Biochemist: The target is a bacterial DUF1330 domain-containing protein.

Target sequence: MSAYAVALIRETRFDPEIKQYLEGIDATLAPFSGKYLVHGGPYVPLEGAWAGDMVVIEFPSMEHAQGWYDSAAYKAIRPFRTRNTEGDVLLVQGVPEGHKGADILG

Starting minibinder: GEVELSEEERKEKREEYILRYQRRRFGEGKLELYVEDDLYAVVHRSERGERRYYMRVVPDSPNSFWLVRVEKPKGVKLKKVKKR

Co-folded model of the target and the binder:
């Protein structure tokens, strides 16, 4: 069952390290079968005051997602992002096939 | 080496980066940038209407700057940034 790394970036420092991060990240994802679903838009704002950036990366499982985040390869480039962004990054478990809205109710 | 850019040249390059970055974020529609000193308004117009948001540019080295979201300013007149 898929899991996701989600970044919700509120502010960015536009620094050359961002380019280094972006050039390096694909190699860190490949051993864990991570693939981009969302990378910085384009957005269609509907409600509220969205002004940040969103990244969503899909993995085959939570174990793959955790392995990627904790990997030596990702740890080596992670500071290029964390030094130059303010935001939240989390791993989230996807829902099973056939999931419906009311399922959250119990 | 390279000759150091003037502050005006650095400002122009930052504005180019901001426009390119914001265009990627919104895709279709028209995007305009307005400025007074370090305060910017990004205005996006599409079939769904117009949205505005405000930010300050905070340089912290010759090659880097922050975009910091702020509330709509009071009493500040912003001027449209000319197209390149």
């Amino acid at each position: 069952m898929s899991a996701y790394a989600v970044a919700l970036i509120r502010e960015t420092r536009f620094d050359p390290e961002i380019k280094q991060y972006l050039e390096g990240i694909d190699a860190t994802l490949a051993p864990f079968s991570g693939k981009y679903l969302v990378h910085g838009g384009p957005y269609v704002p509907l409600e509220g005051a969205w002004a940040g950036d969103m990244v969503v990366i899909e993995f085959p499982s939570m174990e793959h997602a955790q392995g990627w985040y904790d990997s030596a390869a990702y740890k080596a480039i992670r500071p290029f992002r964390t030094r130059n962004t303010e935001g939240d990054v989390l791993l989230v478990q996807g829902v099973p096939e056939g999931h419906k809205g009311a399922d959250i109710l119990g | 080496g390279e000759v150091e850019l003037s502050e005006e040249e650095r400002k122009e390059k930052r504005e180019e980066y901001i426009l390119r970055y914001q265009r990627r974020r919104f895709g279709e529609g028209k995007l305009e940038l307005y400025v007074e000193d370090d305060l910017y308004a990004v205005v996006h117009r599409s079939e769904r209407g117009e949205r505005r948001y405000y930010m300050r540019v905070v340089p912290d080295s010759p090659n880097s700057f922050w975009l910091v979201r702020v509330e709509k300013p009071k009493g500040v007149k912003l001027k449209k940034v000319k197209k390149r």

All structures and effects here are computed predictions, with no binding measurements behind them.

How does glutamine in place of the binder's Phe65 alter the interaction? That strand residue packs against the target's Phe14, and their backbones hydrogen-bond.

Structural biologist: The predicted interaction is greatly diminished. No reliable bound arrangement emerges, so I can only infer that polar glutamine is a poor substitute for the ring.

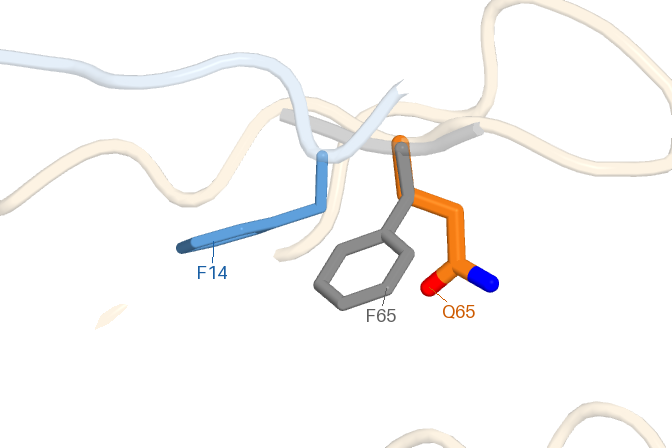
Glutamine in place of Phe65 near target Phe14, with the old side chain gray, the new one orange and target residues blue. Dashes in these pictures mark polar contacts in a single prediction; the description keeps to bonds found in a majority of the models.

Biochemist: The binder's Arg69, on the same strand, rests against target Ala51. Glutamate in its place: keep or toss?

Structural biologist: Either; predicted binding is about the same, so arginine stays. Glutamate also touches Ala51, suggesting that charge matters little here.

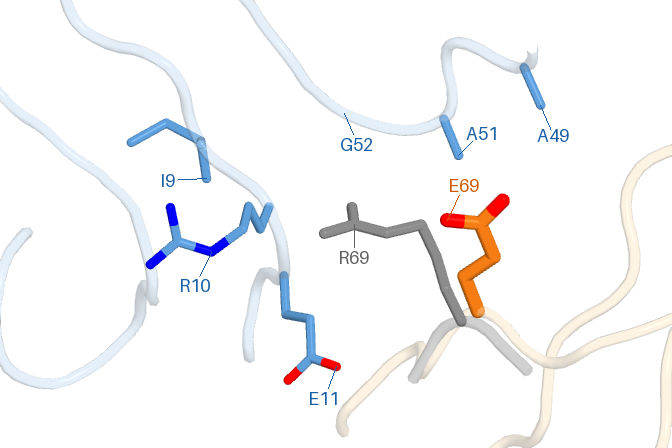
Glutamate in place of Arg69, with target Arg10, Glu11 and Ala51.

Biochemist: The binder's Trp66 lies across target Glu11 to Arg13 and Asn84 to Glu86. Would binding be better or worse with arginine in its place?

Structural biologist: Neither, it is predicted to be similar, and tryptophan stays. Arginine touches Arg13 and forms a salt bridge with Glu11. That may offset the reduced packing and the hydrogen bonds lost by binder Arg51 and Leu67.

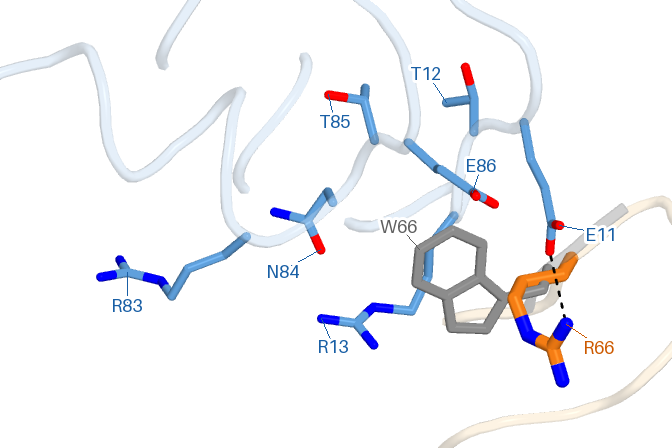
Arginine in place of Trp66, with target Glu11 to Arg13 and Arg83 to Glu86.

Biochemist: If the current lead acquires lysine in place of Val68, which only grazes target Glu11, which way does binding move?

Structural biologist: Upward, the prediction says, and this mutant becomes the current lead. Lysine reaches from the strand to pack against Glu11 and form a salt bridge, so its length and charge probably both help.

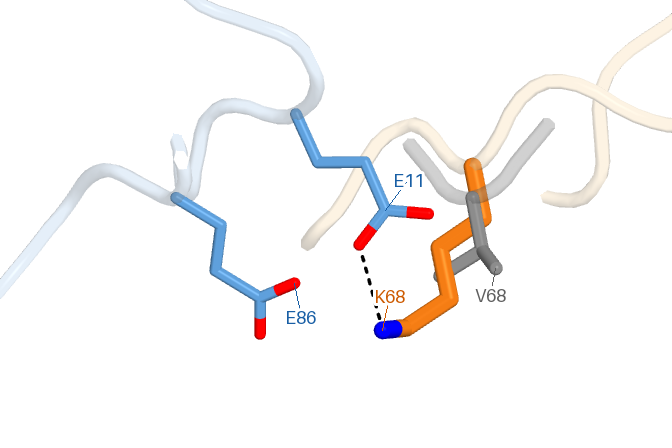
Lysine in place of Val68, with target Glu11 and Glu86.

Biochemist: Could leucine in place of Phe26 cost the binder some grip? This residue on its first helix just brushes target Pro42 and Tyr43.

Structural biologist: No, the modelled grip tightens, and leucine is carried forward. It makes the same faint contacts, so they don't explain the gain.

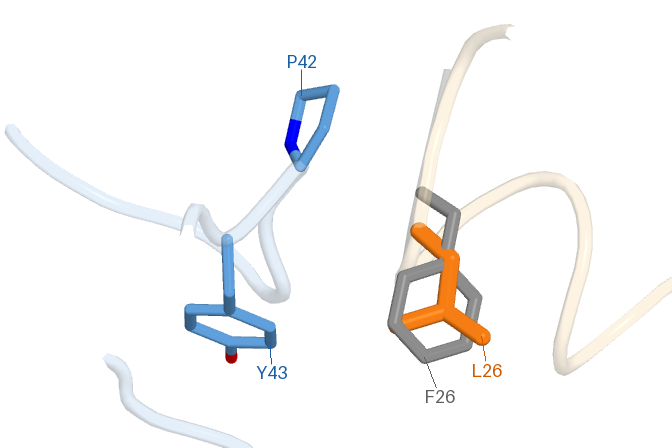
Leucine in place of Phe26, with target Pro42 and Tyr43.

Biochemist: Tyr17, on that binder helix, has no consistent contact with the target. What does isoleucine in its place do to the interaction?

Structural biologist: The predicted interaction is enhanced, and the mutation joins the current lead. Isoleucine packs against target Phe14, probably extending the hydrophobic cluster that binder Tyr21, Phe65 and Leu67 form around that ring.

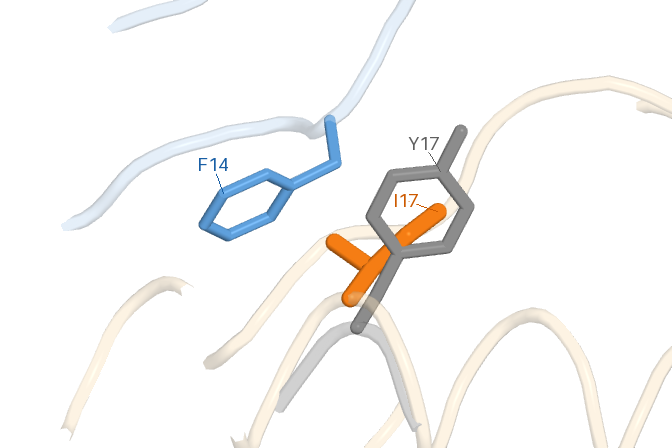
Isoleucine in place of Tyr17, with target Phe14.

Biochemist: Glutamine in place of the binder's Arg69, which still leans on target Ala51: keep or toss?

Structural biologist: Either; computed binding hardly changes, so arginine remains. Glutamine packs against target Arg10 and Ala51 and hydrogen-bonds to the Ala51 backbone. Meanwhile binder Asn63 leaves target Pro16, and binder Lys68 loses its salt bridge, so gains and losses may cancel.

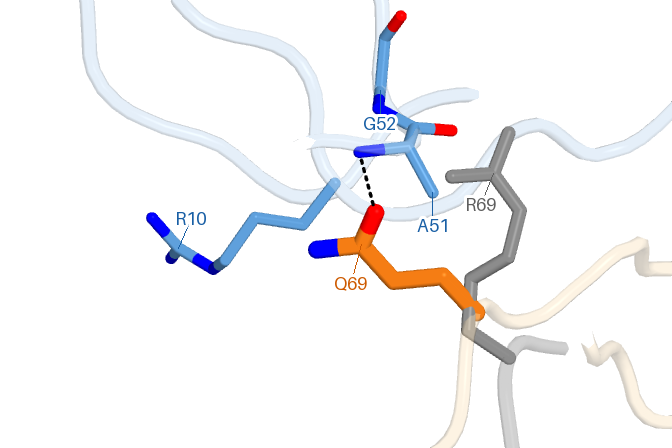
Glutamine in place of Arg69, with target Arg10, Ala51 and Gly52.

Biochemist: Arg24, on the binder's helix, skims the target loop from Gly40 to Pro42. Better or worse with phenylalanine in its place?

Structural biologist: Worse, by the prediction. The ring settles against Gly40, while binder Tyr53 loses contact with target Ala51. A flexible, charged side chain may suit this spot better, since glycine offers a ring little to pack against.

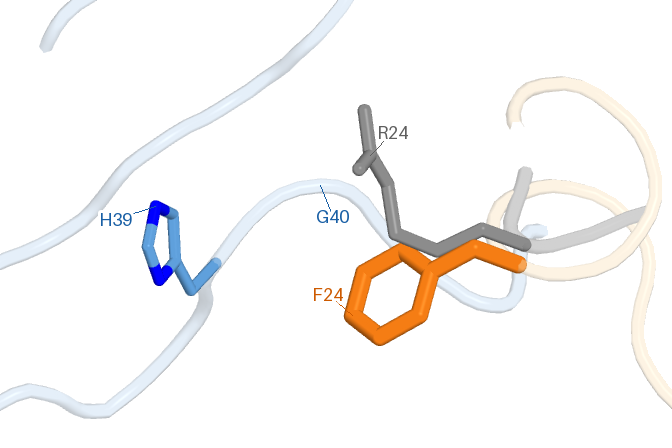
Phenylalanine in place of Arg24, with target His39 and Gly40.

Biochemist: Suppose the current lead takes leucine in place of Phe65, the ring lying against target Phe14. Where does binding go?

Structural biologist: Sharply downward, in the prediction. Leucine keeps the backbone hydrogen bond but no longer packs against Phe14. That packing seems to matter more than the new polar links from binder Arg51 and Lys68 to target Leu46 and Glu86, respectively.

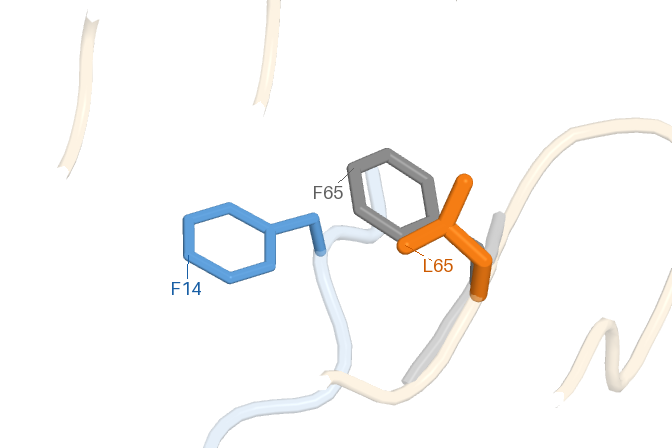
Leucine in place of Phe65, with target Phe14.

Biochemist: The binder's helical Arg25 packs against target Tyr43, Ala51 and Asp53. It shares a backbone hydrogen bond with Tyr43, hydrogen-bonds to the backbones of Ala51 and Gly52, and forms a salt bridge with Asp53. Could phenylalanine in its place cost some grip?

Structural biologist: Yes, the predicted grip loosens greatly. Phenylalanine keeps the Tyr43 backbone bond and touches target Tyr43, Trp50 and Ala51, but cannot make arginine's polar side-chain contacts, which is the likely problem. Binder Arg51 and Tyr53 also lose packing.

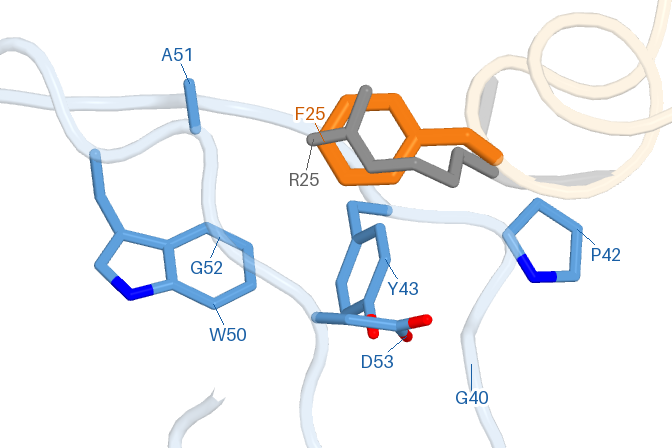
Phenylalanine in place of Arg25, with target Tyr43 and Trp50 to Asp53.

Biochemist: The binder's Leu67 pairs its strand backbone with target Thr12 and touches Phe14. How does glutamine in its place change the interaction?

Structural biologist: The computed interaction is diminished. Those contacts persist, though binder Lys68 loses its salt bridge to target Glu11. A polar amide is presumably a poorer neighbour for Phe14 than leucine is.

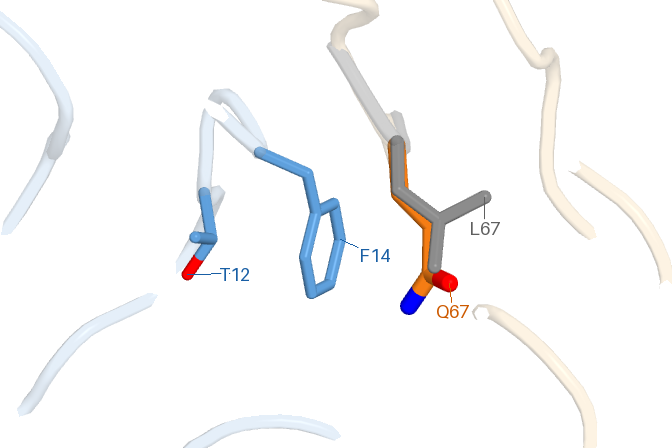
Glutamine in place of Leu67, with target Thr12 and Phe14.

Biochemist: Asparagine in place of Arg25, the binder's link to target Tyr43 and Ala51 through Asp53: keep or toss?

Structural biologist: Toss; predicted binding is far worse. Asparagine retains the Tyr43 contacts and hydrogen-bonds to target Asp53 and the Gly40 backbone. However, it has no charge for a salt bridge and seems too short to reach Ala51 and Gly52, so polarity alone appears insufficient.

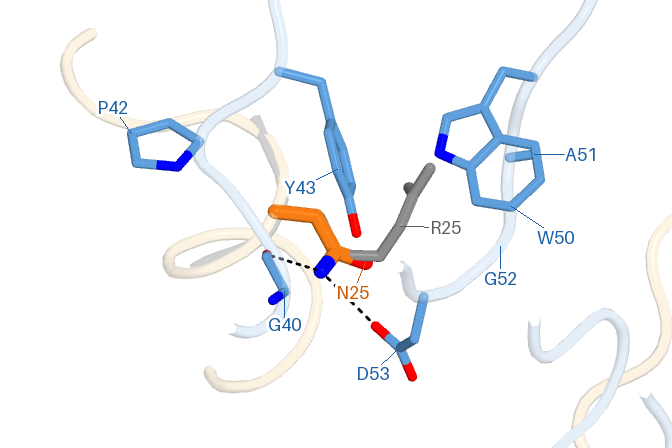
Asparagine in place of Arg25, with target Gly40, Tyr43 and Ala51 to Asp53.

Biochemist: Tyr21, on the binder's helix, sits against target Phe14 and Asp53 and hydrogen-bonds to the latter. Would a mutant with arginine in its place bind better or worse?

Structural biologist: Worse, as modelled. Arginine still touches Phe14 and forms a salt bridge with Asp53, but binder Arg25, Tyr53 and Trp66 each lose some packing. Tyrosine may fit better because it offers a ring to Phe14 and a hydroxyl to Asp53.

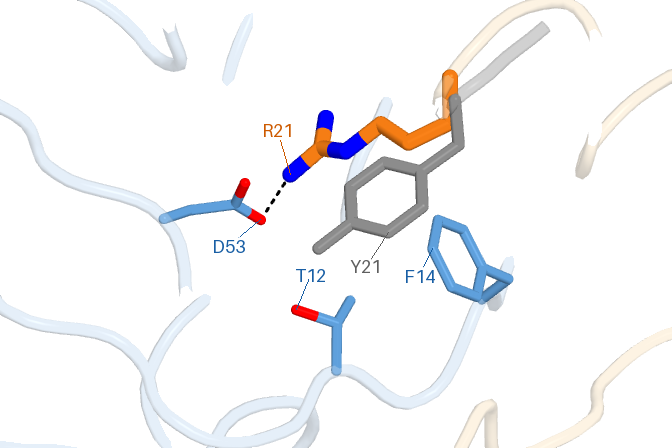
Arginine in place of Tyr21, with target Thr12, Phe14 and Asp53.

Biochemist: Imagine the current lead with methionine in place of Arg25, the salt-bridge partner of target Asp53. Which direction does binding take?

Structural biologist: Downward is the expectation. Methionine preserves the backbone bond and packing with target Tyr43, but loses the contacts with Ala51, Gly52 and Asp53. A long, flexible chain apparently needs arginine's charged tip here.

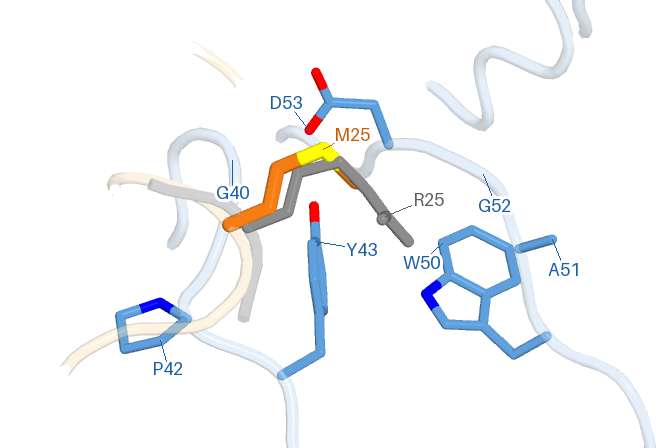
Methionine in place of Arg25, with target Tyr43 and Ala51 to Asp53.

Biochemist: Could tyrosine in place of Phe65, next to target Phe14, cost the binder some of its hold?

Structural biologist: Yes, the predicted hold is much looser. The packing and backbone bond with Phe14 survive, while binder Asn63 leaves target Pro16 and binder Arg51 gains a hydrogen bond to target Gly48. Those shifts hardly explain so large a drop; perhaps the site tolerates the added hydroxyl poorly.

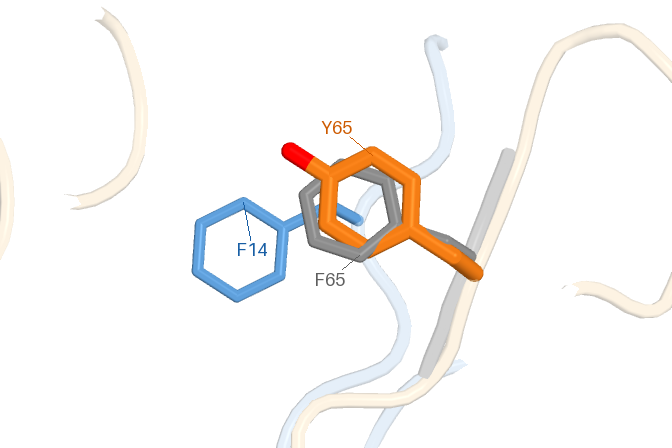
Tyrosine in place of Phe65, with target Phe14.

Biochemist: How does the interaction respond to tryptophan in place of the binder's Arg25, which spans target Tyr43, Ala51, Gly52 and Asp53?

Structural biologist: It is predicted to weaken. Tryptophan packs against target Tyr43, Pro45 and Ala51 and keeps hydrogen bonds to Tyr43 and Gly52, while binder Arg51 lets go of Pro45. Like the other replacements, it lacks the Asp53 salt bridge and the Ala51 hydrogen bond, a plausible common cause.

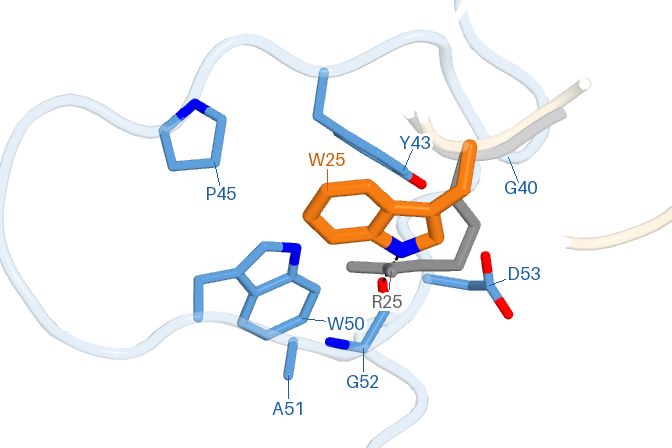
Tryptophan in place of Arg25, with target Tyr43, Pro45 and Ala51 to Asp53.

Biochemist: Isoleucine in place of the binder's Leu26, which has only glancing contact with target Pro42 and Tyr43: keep or toss?

Structural biologist: Toss; modelled binding worsens. The contacts stay just as faint and offer no explanation. Isoleucine branches close to the backbone, which may suit the helix less well.

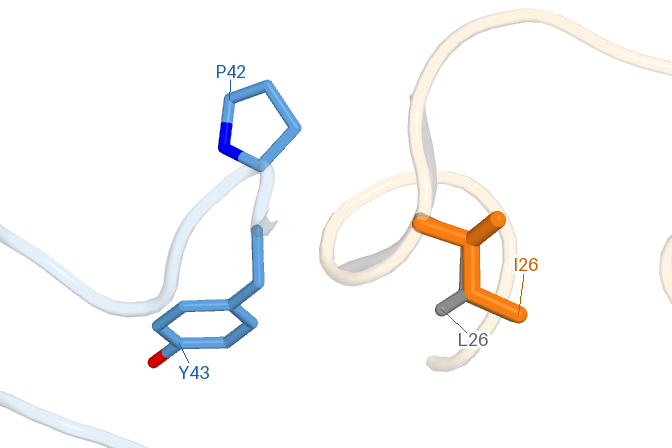
Isoleucine in place of Leu26, with target Pro42 and Tyr43.

Biochemist: Would the binder do better or worse with proline in place of Arg69, its strand residue touching target Ala51?

Structural biologist: Better, according to the prediction, so proline is kept. It packs against target Glu11 as well as Ala51, although binder Tyr53 loses its Ala51 contact and Lys68 its salt bridge. Proline may hold the backbone in a favorable shape, but the contacts alone don't settle it.

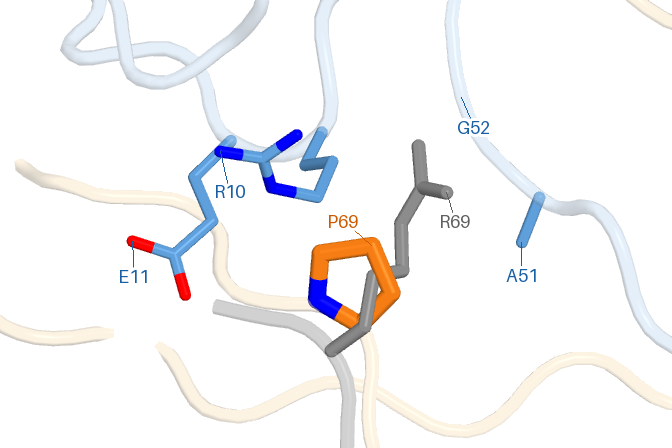
Proline in place of Arg69, with target Arg10, Glu11, Ala51 and Gly52.

Biochemist: Which mutant ranks highest overall?

Structural biologist: The one with isoleucine in place of Tyr17, leucine in place of Phe26, lysine in place of Val68 and proline in place of Arg69. It is predicted to bind far better than the starting design, and its interface is modelled with confidence.

Its sequence: GEVELSEEERKEKREEIILRYQRRRLGEGKLELYVEDDLYAVVHRSERGERRYYMRVVPDSPNSFWLKPVEKPKGVKLKKVKKR

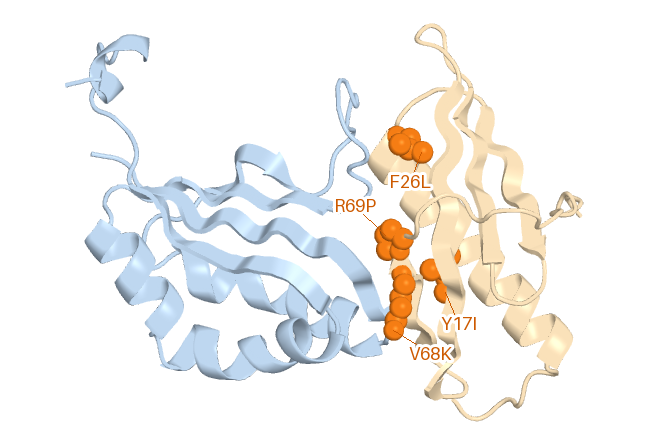
The whole final complex, with the target pale blue, the binder pale orange and the side chains that differ from the start as orange spheres.

Biochemist: So what does this target want from a binder?

Structural biologist: The predictions favor a binder strand that pairs with the backbone of target Thr12 and Phe14, and a hydrophobic cluster around the Phe14 ring. On the binder, that means isoleucine at 17, tyrosine at 21, leucine at 67 and especially phenylalanine at 65, where even leucine or tyrosine is very costly. They also favor arginine at 25, which bonds to the target's loop backbone at Ala51 and Gly52 while pairing with the charge of Asp53.

Around those anchors, they prefer binder Arg24, Leu26, Lys68 and Pro69. Lys68 still packs against target Glu11 in the best design, but its salt bridge appears dispensable. Binder position 66 tolerates arginine, and 69 seems indifferent to charge. The things to avoid, on these predictions, are glutamine at 65 or 67, arginine at 21, phenylalanine at 24, isoleucine at 26, and trading the charged tip of Arg25 for a neutral side chain.